The target is a bacterial lysozyme: MGYGYLIPKNEWDIYKNGITKEIAEELFLRKVPRFQENVQSKIKVDINQNQFDALVLLCYNIGEGNFNSSSVLKLVNGGSAPVYGNNIDNAWLAWNKSQGKVMQGIIKRRKCELNVYHKGVYEKW

The starting binder is a nanobody, numbered sequentially along its chain: QVQLVESGGGLVQAGGSLRLSCAASGFVDSIDPMGWYRQAPGKEREFVAAINEILGSTYYADSVKGRFTISRDNAKNTVYLQMNSLKPEDTAVYYCAVAIADIDSEYGEREYWGQGTQVTVSS

Folding the sequences together gives this model.
Amino acid sequence: MGYGYLIPKNEWDIYKNGITKEIAEELFLRKVPRFQENVQSKIKVDINQNQFDALVLLCYNIGEGNFNSSSVLKLVNGGSAPVYGNNIDNAWLAWNKSQGKVMQGIIKRRKCELNVYHKGVYEKW
Amino acid sequence: QVQLVESGGGLVQAGGSLRLSCAASGFVDSIDPMGWYRQAPGKEREFVAAINEILGSTYYADSVKGRFTISRDNAKNTVYLQMNSLKPEDTAVYYCAVAIADIDSEYGEREYWGQGTQVTVSS
Repeated sequence: MGYGYLIPKNEWDIYKNGITKEIAEELFLRKVPRFQENVQSKIKVDINQNQFDALVLLCYNIGEGNFNSSSVLKLVNGGSAPVYGNNIDNAWLAWNKSQGKVMQGIIKRRKCELNVYHKGVYEKW
Repeated sequence: QVQLVESGGGLVQAGGSLRLSCAASGFVDSIDPMGWYRQAPGKEREFVAAINEILGSTYYADSVKGRFTISRDNAKNTVYLQMNSLKPEDTAVYYCAVAIADIDSEYGEREYWGQGTQVTVSS
């Protein structure tokens, strides 16, 4: 089952929080199809649209290589990530560093992505 | 470099208690998820408990719920496992582990494991 993702203008409410500004710009610059194709090719189970959207946002942010080998992807596909207690939130929030530093902006982004994944909530967080 | 050193294992009578410690050093931040695992003779390593500071939550295997408590001292970067009401089936080598994921690291997502501490529960 293929998933298409486009951010309609009314989803720009995520943008109002400032934390999603770079995400919104990049999605509107049409980089999303590459990451949508990657996520679609790696998912082996049925997921809903908001789960797919959240995974695309994560893949875009951490990169295809990191996403494809991630514990998040393993857990989505019904696999195991014992270091996280097989809990997808733990595996998702573990992506909180850039260049050896914990980045609070990345943590906030991960929480927003998880709200999309679990609740379909695309705004503020 | 990440190093994890477990301590606190030993021999204890059934019904007794032990407290395990895992001191983390090197490139480990207080928000990095940490957990405890065990491997009994002839069995695969199994999850015991984990703690996540970002979520403020703890997770337990069903076999230890109500008996074991995980906690963390962020100032010492140390995770504890309080084991109460111990049973012979809790006999195992106990390992702690941490997972670290960095967007820009050439290693990406990595798991680090301690060398283990033996817990033996006699009947």

All structures and binding effects described here are computed predictions, not measurements.

## Design 1

D102->W and E109->Q alter the binder's CDR3. D102 hydrogen-bonds to the backbone of target Q99 and G100, and E109 to target S71 and Y84. Engineered into the starting nanobody, our first working design, these mutations loosen predicted binding. Tryptophan loses the backbone bonds, while glutamine bonds to S71 but not Y84. Either loss could be responsible.

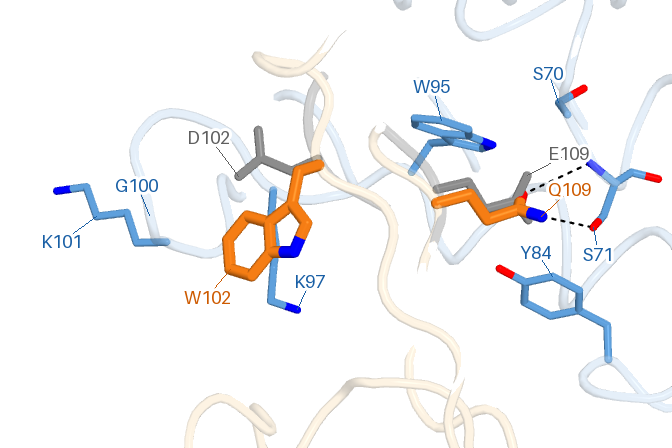
E109->Q and D102->W, with old side chains gray, new ones orange, and target residues including S71, Y84 and G100 blue. These views use one predicted model apiece and draw its polar contacts as dashes; the description keeps to bonds found in a majority of the models.

## Design 2

I31->L changes a CDR1 contact with target V102 and I107. In CDR2, I54->M and Y59->D change contacts with target L93 and N87, and in CDR3, A101->P replaces an alanine against target A94 and W95. Relative to the working design, this one is predicted to bind far worse. No reliable complex emerges, leaving the cause uncertain.

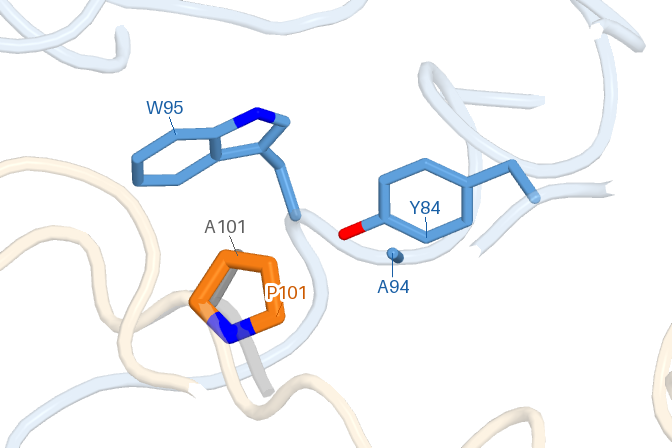
A101->P beside target Y84, A94 and W95.

## Design 3

I31->D, beside target V102, accompanies D102->A, I103->D and E111->I in CDR3. Binder D102 bonds to the target's Q99–G100 loop, I103 rests against target I62 and I106, and E111 meets target V83. If these mutations are applied, binding is expected to go down. Alanine forfeits the loop bonds, and the new D103 loses a backbone bond to target K97. Placing a charge against nonpolar I62 may add to the cost.

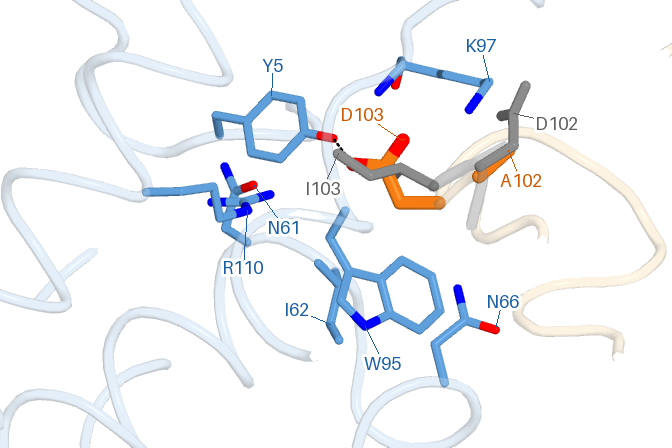
I103->D and D102->A near target I62, N66, W95 and K97.

## Design 4

I54->T shortens the side chain on target L93, and A101->Y enlarges the one on target A94 and W95. This design is predicted to be a much worse binder than the working design. Its placement is unresolved, though tyrosine may be too bulky for the space alanine occupies.

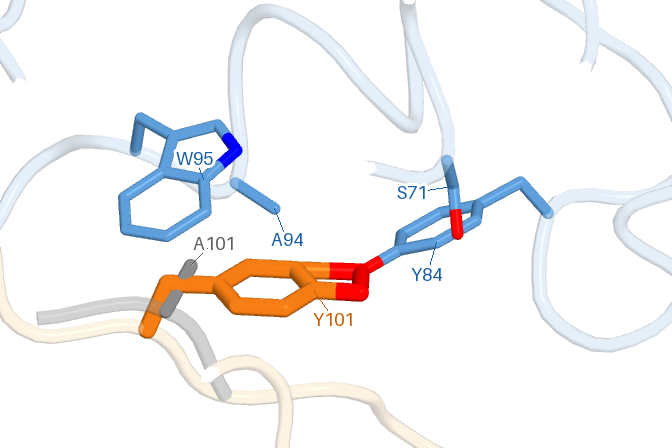
A101->Y with target S71, Y84, A94 and W95.

## Design 5

A101->W and I103->K replace nonpolar CDR3 contacts with target W95 and I62, respectively. Per the model, the pair probably impairs recognition severely. There is no dependable structure to inspect, but crowding by tryptophan and burial of lysine's charge are both plausible.

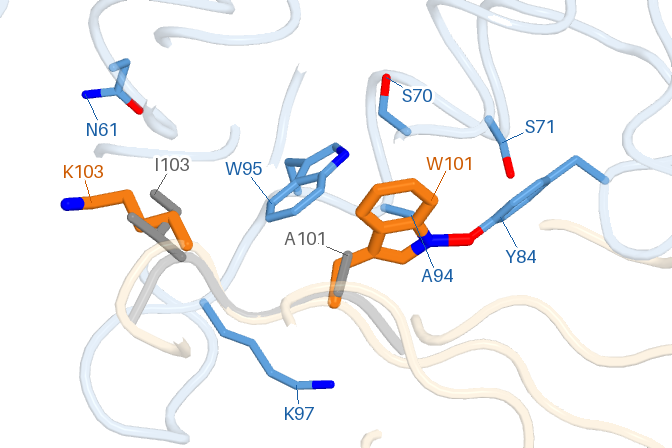
I103->K and A101->W near target A94, W95 and K97.

## Design 6

F27->V removes a CDR1 ring lying on target G100, and I103->T puts a polar group where isoleucine meets target I62 and I106. Note that these mutations weaken predicted affinity. Valine makes no lasting contact, threonine keeps I62 but loses I106, and binder D32 loses its salt bridge to target K97. Reduced packing may contribute.

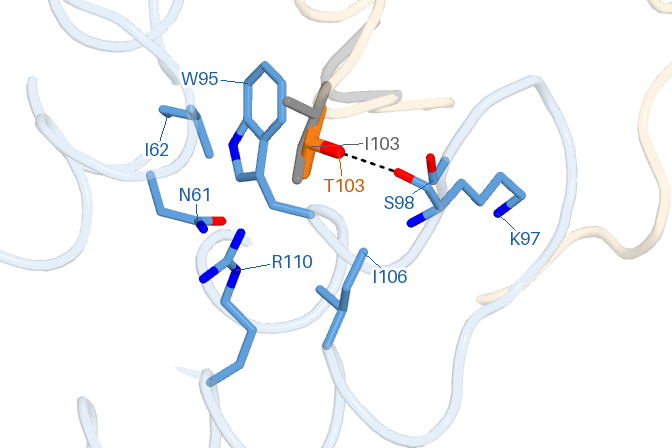
I103->T among target I62, K97 and I106.

## Design 7

D104->Q and E109->L neutralize CDR3 acids that hydrogen-bond to target S98 and to target S71 and Y84, respectively. Built into the working design, they greatly loosen modelled binding. No trustworthy arrangement is found. Leucine's side chain cannot form glutamate's hydrogen bonds, which may be part of the explanation.

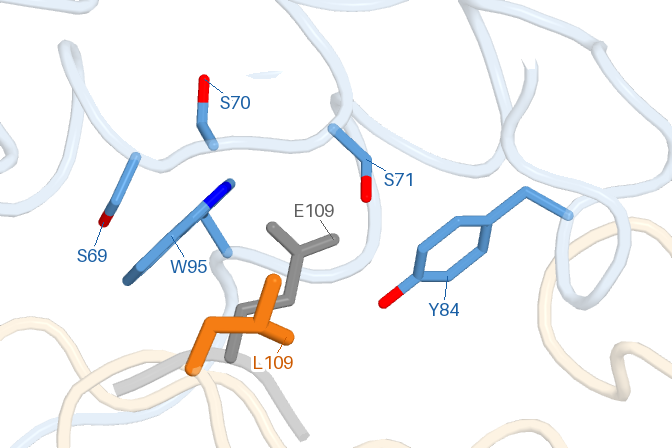
E109->L beside target S71, Y84 and W95.

## Design 8

A97->K lengthens a CDR3 residue that grazes target V83, while D102->Q replaces the aspartate bonded to target Q99 and G100. Compared with the working design, this one is expected to bind much worse. Lysine gains no firm contact, glutamine only brushes the loop, and binder A99 leaves target V83 and Y84. Both patches appear disturbed.

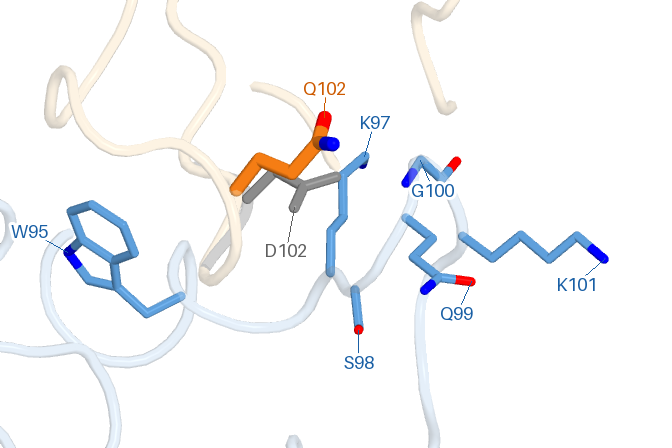
D102->Q along target K97, S98, Q99 and G100.

## Design 9

A101->Q extends the residue on target A94 and W95, and I103->G deletes the side chain on target I62 and I106. With these mutations, computed binding goes down. Glutamine is accommodated and even hydrogen-bonds to target Y84, but glycine scarcely reaches the target. Lost packing and a more flexible loop may outweigh the new bond.

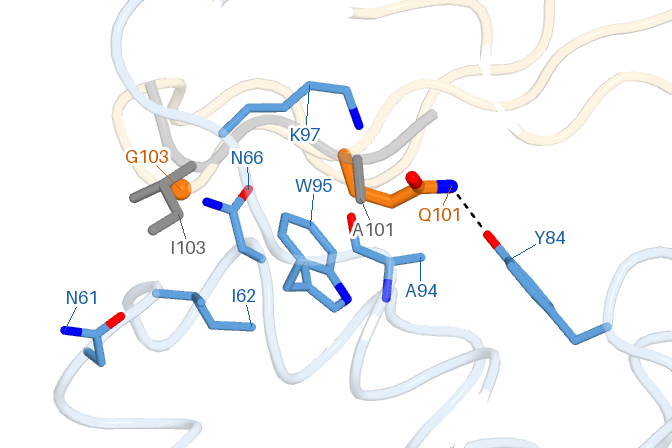
A101->Q and I103->G with target I62, Y84, A94 and W95.

## Design 10

A97->R and G108->S enlarge CDR3 residues that skim target V83 and target N66 and W95, respectively. The result is a worse predicted binder than the working design. Arginine now lies against V83 and serine bonds to target S69, but binder A99 and I100 lose contacts with target V83 and K97. The additions may displace their neighbors.

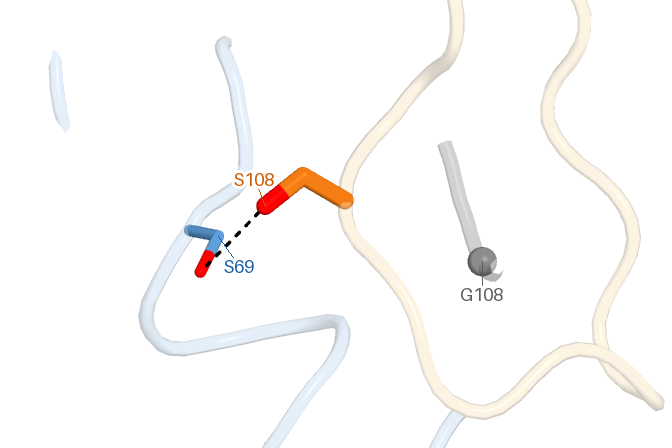
G108->S beside target S69, with the old binder superimposed on the new pose.

## Design 11

I31->D replaces the CDR1 isoleucine on target V102 and I107, and A99->V enlarges the CDR3 alanine on target V83 and Y84. According to the model, the pair probably enhances recognition. Aspartate makes only glancing contact, valine retains V83, and the backbone of binder S105, E106 and Y107 gains hydrogen bonds to target N66. CDR3 may settle more favorably, although neither mutation is tested alone. Both enter the working design.

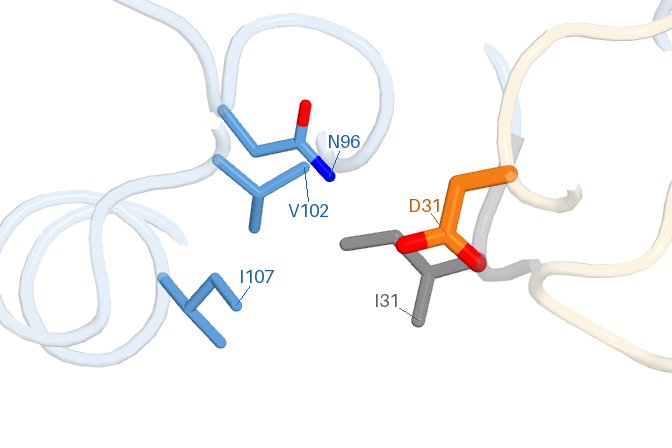
I31->D near target N96, V102 and I107.

## Design 12

D32->N, Y59->F, D102->Y and Y107->D span all three CDRs. D32 forms a salt bridge with target K97, Y59 now bonds to target N90, D102 holds target Q99 and G100, and the Y107 backbone bonds to target N66. These mutations sharply weaken predicted affinity. The salt bridge becomes a hydrogen bond, and the other mutated positions lose their bonds, which together probably explains the decline. The working design stays unchanged.

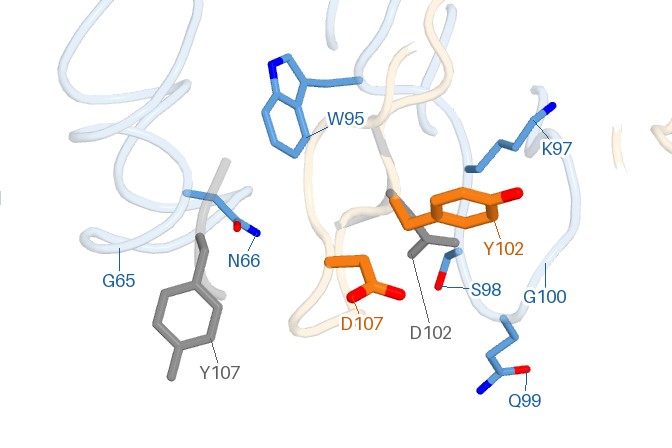
D102->Y and Y107->D with target N66, K97, Q99 and G100.

## Design 13

D29->I alters a CDR1 residue that brushes target K97 and V102. In CDR2, E53->D changes a residue without stable contacts, and L55->G one resting on target N90. I103->P replaces the CDR3 contact with target I62 and I106. Introduced into the working design, the set tightens predicted binding.

Proline lies against target I62 and W95 and keeps the backbone bond to target N66. The other new residues make little or no contact. Binder N52 regains a bond to target N90, although binder D102 loses its bond to target Q99. Proline may stiffen CDR3 while preserving nonpolar packing, but its contribution is not isolated. All four mutations are carried forward.

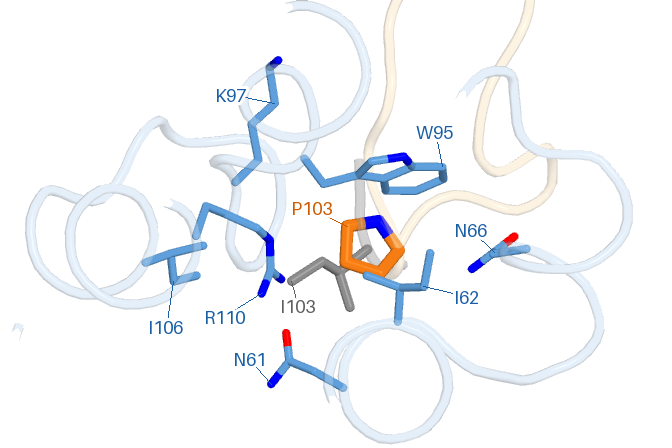
I103->P among target I62, N66, W95 and I106.

## Design 14

A50->I and Y59->T change CDR2 contacts with target V83 and with target Y84, G85 and N90. D102->Q and P103->F change CDR3 contacts with target K97 and G100 and with target I62 and W95. Relative to the working design, this one is predicted to bind worse. Phenylalanine packs extensively, isoleucine reaches Y84 and N90, and glutamine keeps the G100 bond, but threonine loses tyrosine's contacts. That loss, or the loss of proline's rigidity, may outweigh the added packing.

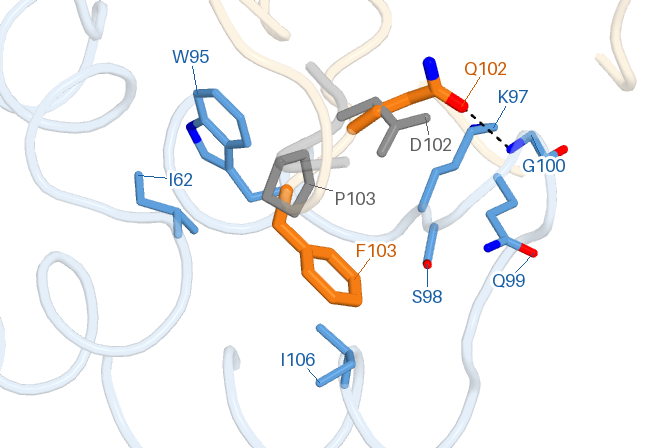
P103->F and D102->Q with target I62, W95, K97 and G100.

## Design 15

Y59->N, D102->W and E109->M replace residues bonded to target N90, G100 and S71, respectively, while G108->N enlarges one lightly touching target N66 and W95. If these mutations are applied, binding is expected to fall steeply. The complex cannot be placed reliably, so the removal of several hydrogen-bonding groups is only a possible cause.

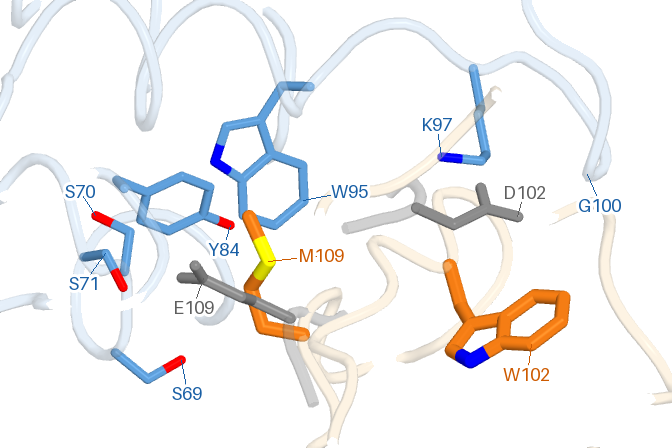
E109->M and D102->W, superimposed on the earlier design's pose, near target S71, Y84, K97 and G100.

## What this target favors

Design 13 is the best overall and is predicted to bind far better than the start. It carries D29->I, I31->D, E53->D, L55->G, A99->V and I103->P.

Final sequence: QVQLVESGGGLVQAGGSLRLSCAASGFVISDDPMGWYRQAPGKEREFVAAINDIGGSTYYADSVKGRFTISRDNAKNTVYLQMNSLKPEDTAVYYCAVVIADPDSEYGEREYWGQGTQVTVSS

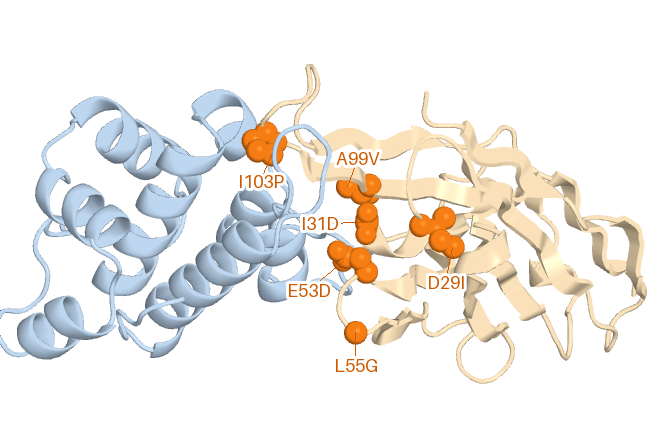
The final complex, with the target pale blue, the binder pale orange and side chains that differ from the start as orange spheres.

The predictions favor a CDR3 with compact nonpolar residues: valine at 99 against target V83, alanine at 101 against target A94 and W95, and proline at 103 against target I62 and W95. Acidic side chains supply hydrogen bonds nearby, with binder D102 and D104 engaging the backbone of target G100 and Q99, and binder E109 engaging target S71 and Y84. Outside CDR3, the favored design pairs D32 with target K97, rests I54 on target L93, and bonds N52 and Y59 to target N90.

The predictions disfavor designs with rings at binder position 101, with charged residues, threonine or glycine at 103, or with replacements for Y59, D102 or E109. Extra contact, as with phenylalanine at 103, does not ensure better predicted binding. Because every design combines mutations, these preferences are inferences from recurring patterns.